Changing a minibinder against a phosphotyrosine phosphatase domain

A glutamine is the landmark of this site, a polar side chain on a helix that otherwise offers mostly small or greasy residues. The target is a phosphotyrosine protein phosphatase I domain-containing protein, and the binder is a 76-residue minibinder. All structures and outcomes here are computed, and none has been tested at the bench.

Target sequence: MIDVPTVLFVCVHNAGRSQMAAGLLAKYAGPRIVVRSAGSTPADEVNATVVEITMGCGDACPVFPGKRYLDWDLPDPSGLPVEAVRPIRNEIDARVRTLAEELLG

Starting binder: QPFSPEDWRRFVEQVIEELAGQSFREIVARAAWLARVLADSPEDARRAGRVILRATLKRLGPVSDDDRAFARSAFQ

Backbone model:
Amino acid sequence: MIDVPTVLFVCVHNAGRSQMAAGLLAKYAGPRIVVRSAGSTPADEVNATVVEITMGCGDACPVFPGKRYLDWDLPDPSGLPVEAVRPIRNEIDARVRTLAEELLG
Amino acid sequence: QPFSPEDWRRFVEQVIEELAGQSFREIVARAAWLARVLADSPEDARRAGRVILRATLKRLGPVSDDDRAFARSAFQ
């Protein structure tokens, strides 16, 4: 049985960064990675998460032993035209590809 | 590496679940915005919009004619 890694993207402001990241990673990895996004993490789902990534929200999140935590400092897309959001999306795309290679390598 | 129709369908299901409790129009506006920023071209965004609109209406059930018109406009 292959153990499928789980990635949770969290953004408290819910400005779209976590949703972009989740969509791009799920497209890239398909069923090989379980991908979730949230504004906050329910306690029972935290136990399943292998990697939790916060996206410039700054709020303290519970830290559990044996889980990997990352913070991606990304610009806030709120209020920007789509053309100005695409560079942010592209940076997220590059980071999720690197993460997928690490997890699936 | 464009999103396939199935990629868009799975993605919008996740967005709807994450935004549970928000209004139909709020969910539609976010899904439309995400389609525009994630698609590689305006043509890809329009194709995504058709898939996402169908999935959103199917998932969220019957809506008023005004809400349906709002959704069609959001995905143009």

That glutamine is the target's Gln19, and the binder's Phe11, Glu18, Arg30 and Leu34 gather around it. The binder's second helix also lays Trp33, Val37 and Leu38 over the target's Met20, while its N-terminal loop reaches the target's Lys27. Each variant is built on and compared with the reference, meaning the best design so far.

Variant 1. Q14D with L38G ranks far worse, and no reliable pose emerges. In the reference, the binder's Gln14 hydrogen bonds to the target's Ser37, and its Leu38 rests on the target's Met20 and Leu24. Aspartate has less reach, while glycine removes a hydrophobic side chain and tends to loosen a helix. Either could be responsible.

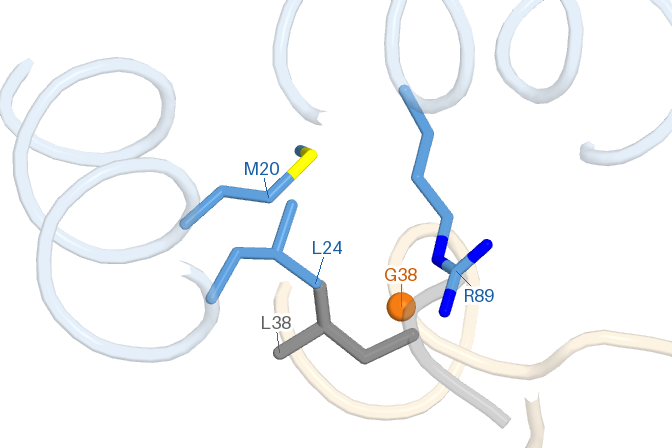
L38G near the target's Met20, Leu24 and Arg89, with the old side chain in gray, the new one in orange and target residues in blue. Here and below, any dashes link polar atoms that lie close in one sampled model; the text follows the consensus of the predictions, so the two can differ.

Variant 2. D7W plus R30M gives a large predicted loss. The binder's Asp7 only grazes the target's Lys27, and tryptophan settles on the target's Ala26 instead. The binder's Arg30 hydrogen bonds to the target's Gln19 and Asn14 backbone, whereas methionine merely touches the target's Gly16. Losing those bonds is a plausible cost, though the tryptophan may contribute.

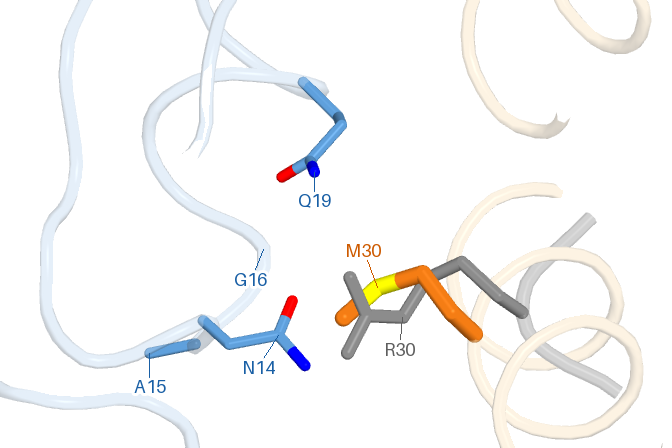
R30M with the target's Asn14, Ala15, Gly16 and Gln19.

Variant 3. F3L and L38K together rank far worse, leaving the binder without a dependable placement. Its Phe3 normally covers the target's Gly23, Leu24 and Lys27, and leucine offers less surface for that job. Lysine at 38 would bring a positive charge to a greasy patch beside the target's Arg89, which seems a poor match.

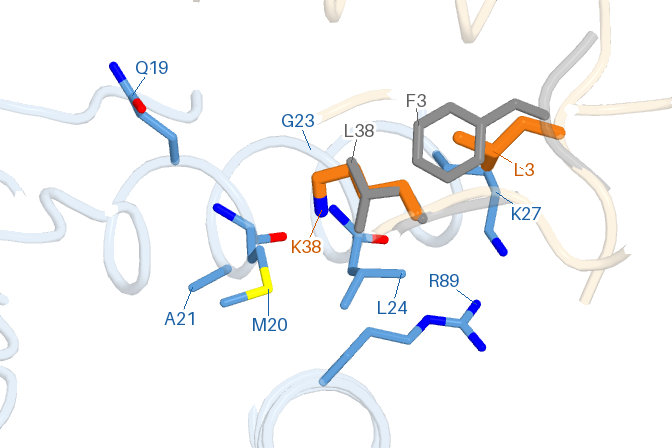
L38K and F3L laid onto the reference pose, near the target's Met20, Gly23, Leu24, Lys27 and Arg89.

Variant 4. Pairing F3N with R36I is another large predicted loss, again with no trustworthy pose. Asparagine is small and polar, an unlikely substitute for a ring lying on the target's Gly23 and Leu24. The binder's Arg36, which leans on the target's Val82, changes too, so the blame cannot be assigned.

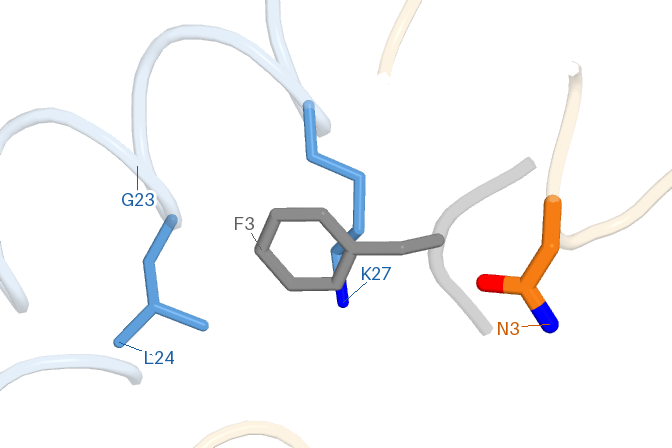
F3N laid onto the reference pose, beside the target's Gly23, Leu24 and Lys27.

Variant 5. Q1T with R30Y ranks worse. Threonine keeps the backbone hydrogen bond from the binder's first residue to the target's Lys27. Tyrosine still bonds to the target's Gln19, but reaches the backbone of Gly16 in place of Asn14. Retaining polar contacts may be why this loss is milder than the one involving methionine.

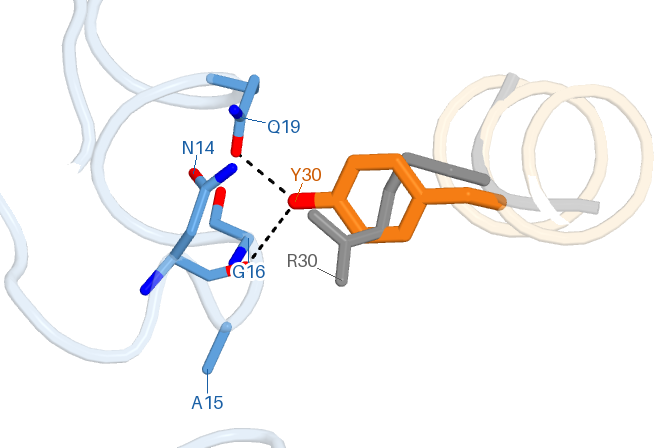
R30Y with the target's Asn14, Ala15, Gly16 and Gln19.

Variant 6. P2E plus L34T comes out as a predicted loss. Binder position 2 hardly meets the target with either residue. Threonine keeps leucine's contact with the target's Gln19 and adds Met20, but the binder's Phe11 loses its packing and its Arg30 lets go of the target's Asn14. A short, branched residue may support these neighbours less well.

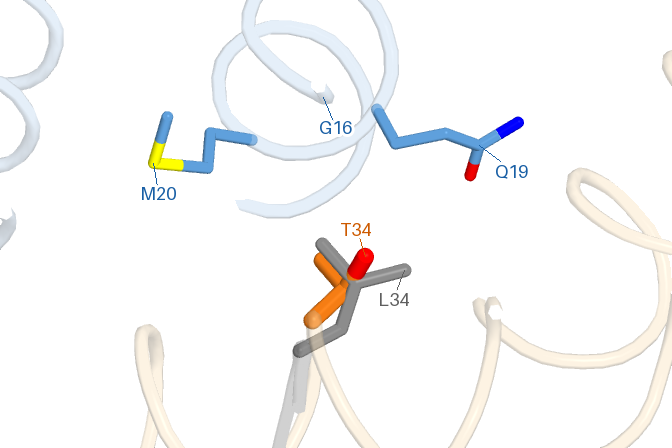
L34T with the target's Gly16, Gln19 and Met20.

Variant 7. V12A with E18H ranks better and becomes the reference. Binder position 12 has no lasting target contact before or after. At 18, glutamate hydrogen bonds to the target's Gln19 and Ser37. Histidine keeps the Ser37 bond and the packing, and trades the Gln19 bond for bonds to the target's Asn14 and the backbone of Ala38 and Gly39. The binder's Gln14 also picks up the target's Ala22. A ring that can both donate and accept hydrogen bonds seems to suit this polar spot, although alanine could help indirectly.

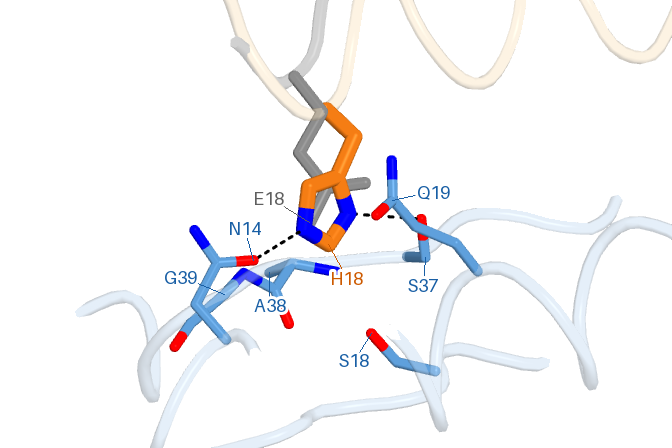
E18H among the target's Asn14, Gln19, Ser37, Ala38 and Gly39.

Variant 8. Q1D and H18F rank far worse. Aspartate forms salt bridges with the target's Lys27 and Arg97, yet the pair still loses. Phenylalanine packs on the target's Gln19, Ser37 and Ala38 as histidine does, but makes none of its hydrogen bonds, and the binder's Arg30 loses its bonds too. This suggests that a ring alone is not enough here.

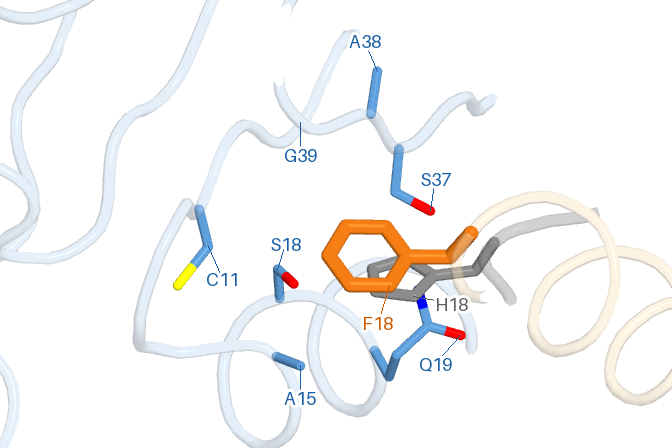
H18F among the target's Ala15, Gln19, Ser37, Ala38 and Gly39.

Variant 9. Q1R combined with L34F brings a large predicted loss. Arginine keeps the hydrogen bonds to the target's Lys27 but gives up glutamine's packing on Lys27 and Tyr28. Phenylalanine spreads from the target's Gln19 onto Gly16 and Met20, while the binder's His18 loses the target's Asn14. The extra bulk may disturb the fit around the central glutamine.

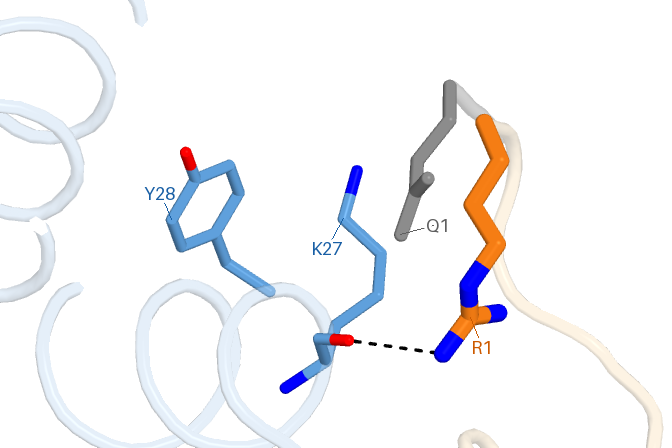
Q1R beside the target's Lys27 and Tyr28.

Variant 10. D7L with Q22E ranks far worse. The binder's Asp7 now lies against the target's Lys27, and leucine keeps that contact and adds Ala26. It cannot complement the lysine's charge, however, and the binder's Gln1 loses part of its hold there. Binder position 22 only brushes the target's Asn14 either way, so contacts say little about its role.

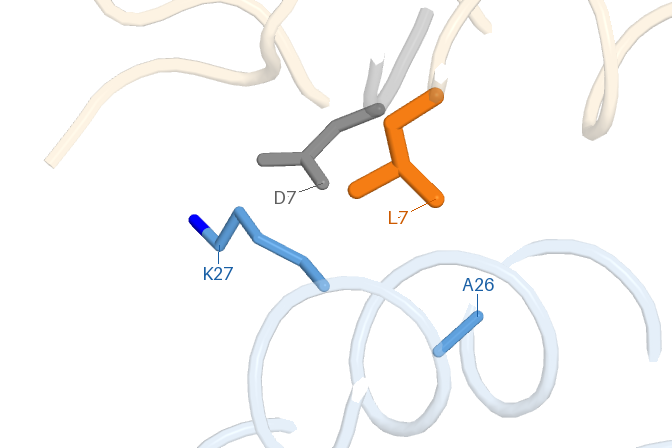
D7L beside the target's Ala26 and Lys27.

Variant 11. For D7Y plus F11E, the predicted loss is large. Tyrosine leaves the target's Lys27 for Gly23, where the binder's Phe11 sits in the reference, and glutamate at 11 scarcely reaches the surface. A glycine exposes a flat stretch of helix that probably suits a nonpolar ring better than a carboxylate, and the tyrosine does not make up the difference.

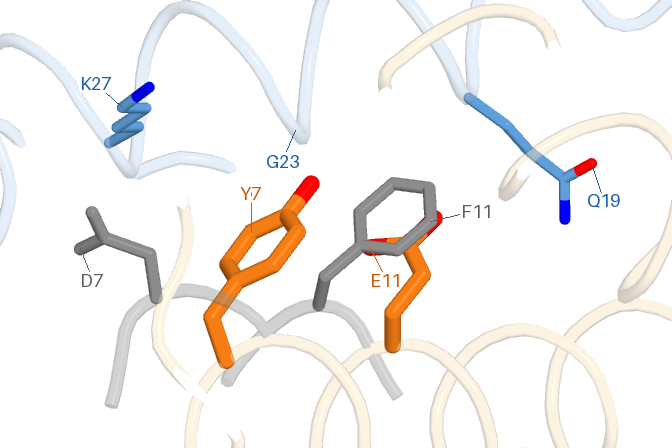
D7Y and F11E with the target's Gln19, Gly23 and Lys27.

Variant 12. F11M and L38R rank far worse, with no convincing pose. Methionine replaces the flat ring over the target's Gly23 with a flexible chain. Arginine puts a charge where leucine meets the target's Met20, Leu24 and Arg89. Every replacement of the binder's Leu38 so far has cost the pose, which points to a need for hydrophobic packing, though each comes with a second change.

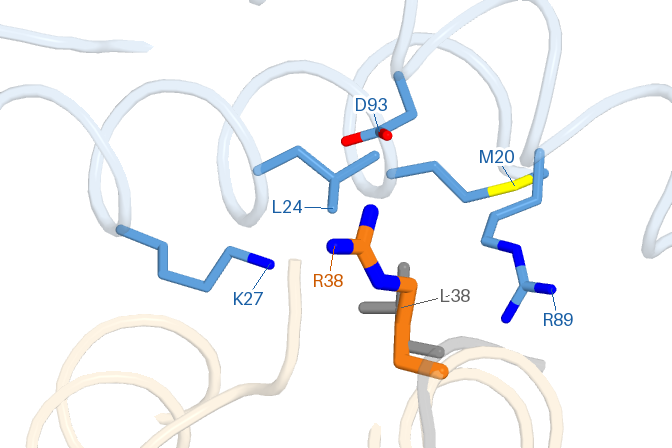
L38R laid onto the reference pose, near the target's Met20, Leu24, Lys27, Arg89 and Asp93.

Variant 13. L19I with R30M is a large predicted loss. The binder's Leu19 is only marginally in contact, and isoleucine has no stable contact at all. Methionine touches the target's Ala15 but again lacks arginine's bonds to Asn14 and Gln19. Seeing this with a different partner change strengthens the case for hydrogen bonding at binder position 30.

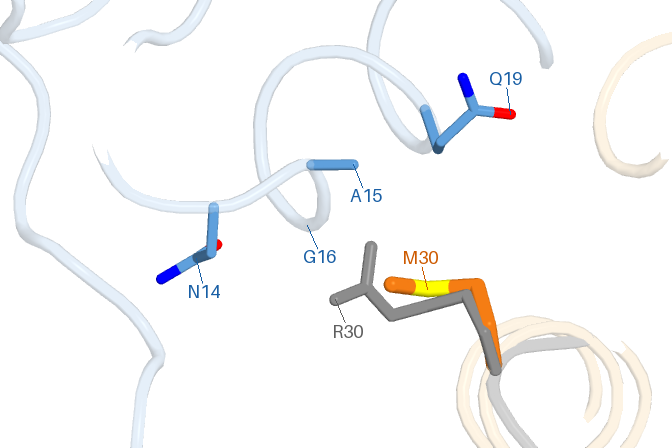
R30M beside the target's Asn14, Ala15, Gly16 and Gln19.

Variant 14. P2A plus L19I ranks worse. Both positions stay at the fringe, and the binder's Gln1 drops its bond to the backbone of the target's Lys27. The contacts explain little, so loop flexibility or the binder's own packing may be involved. The milder loss with the same isoleucine hints that methionine adds to the damage in variant 13.

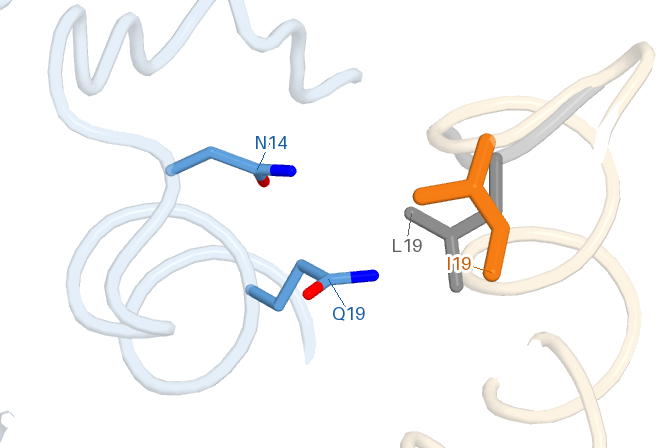
L19I near the target's Asn14 and Gln19.

Variant 15. Q1S with Q22R gives a predicted gain, and both changes carry forward into the new reference. Serine keeps only its backbone's bond to the target's Lys27, shedding glutamine's other contacts. Arginine, like the glutamine it replaces, just skims the target's Asn14. No new contact accounts for the gain, and neither change can be credited alone.

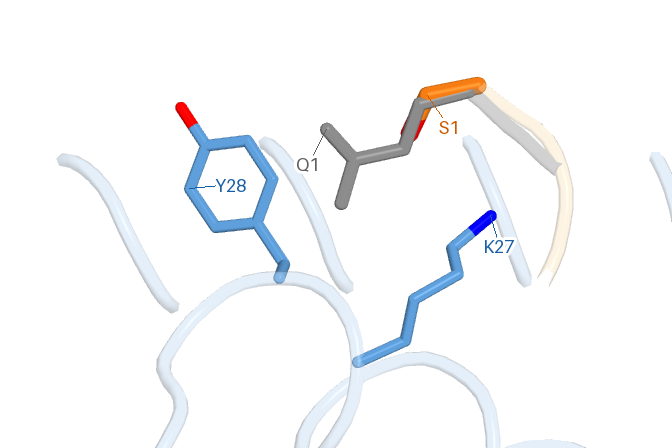
Q1S beside the target's Lys27 and Tyr28.

Variant 16. Q14F and R36L rank far worse. Leucine preserves the contacts of the binder's Arg36 with the target's Val82 and Arg86. Phenylalanine packs broadly, from the target's Gln19 and Ala22 across to Val35, Arg36 and Ser37, but forfeits glutamine's bonds to the backbone of Ala22 and Gly23. The binder's His18 and Arg30 both lose the target's Asn14, so the ring may be pushing the polar contacts out of register.

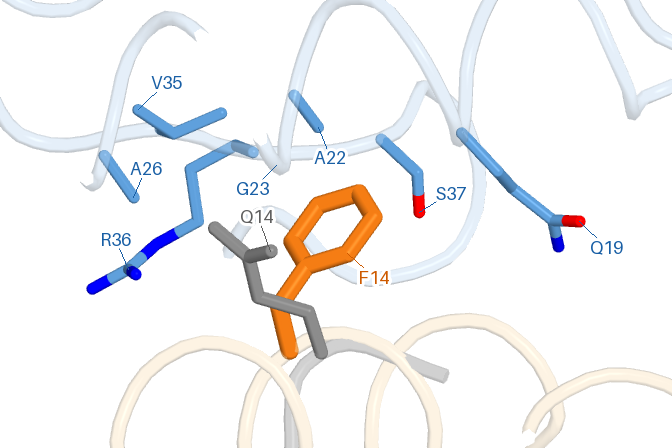
Q14F among the target's Gln19, Ala22, Gly23, Val35, Arg36 and Ser37.

The best design overall is variant 15, carrying Q1S, V12A, E18H and Q22R. It ranks far better than the start, and its interface is predicted with confidence.

Final binder: SPFSPEDWRRFAEQVIEHLAGRSFREIVARAAWLARVLADSPEDARRAGRVILRATLKRLGPVSDDDRAFARSAFQ

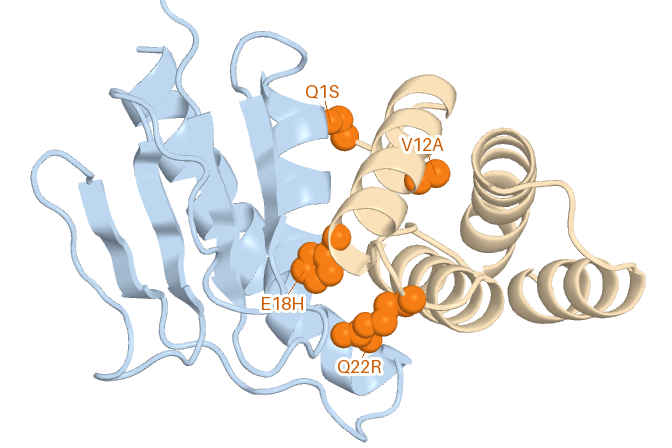
The final complex, with the target in pale blue, the binder in pale orange and the side chains that differ from the start as orange spheres.

What does this target want? Since the changes come in pairs, the preferences are inferred, but the predictions favor hydrogen bonding side chains around the target's Gln19. On the binder, that means histidine at 18 for the target's Asn14, Ser37 and Ala38, arginine at 30 for its Asn14 and Gln19, and glutamine at 14 for the backbone of its Ala22 and Gly23.

Beside these, the predictions favor nonpolar cover: the binder's Phe3 and Phe11 over the target's Gly23, Leu34 against its Gln19, and Leu38 on its Met20 and Leu24. The binder's Trp33 and Val37 extend that cover to the target's Val85, and its Glu17 forms a salt bridge with the target's Arg36, though none of these three is varied. Aspartate at binder position 7, next to the target's Lys27, and arginine at 36 both look worth keeping.

The predictions argue against glycine or a positive charge at binder position 38, losing the rings at 3 and 11, bulky residues at 7, and nonpolar replacements at 14, 18 or 30, even when they add packing.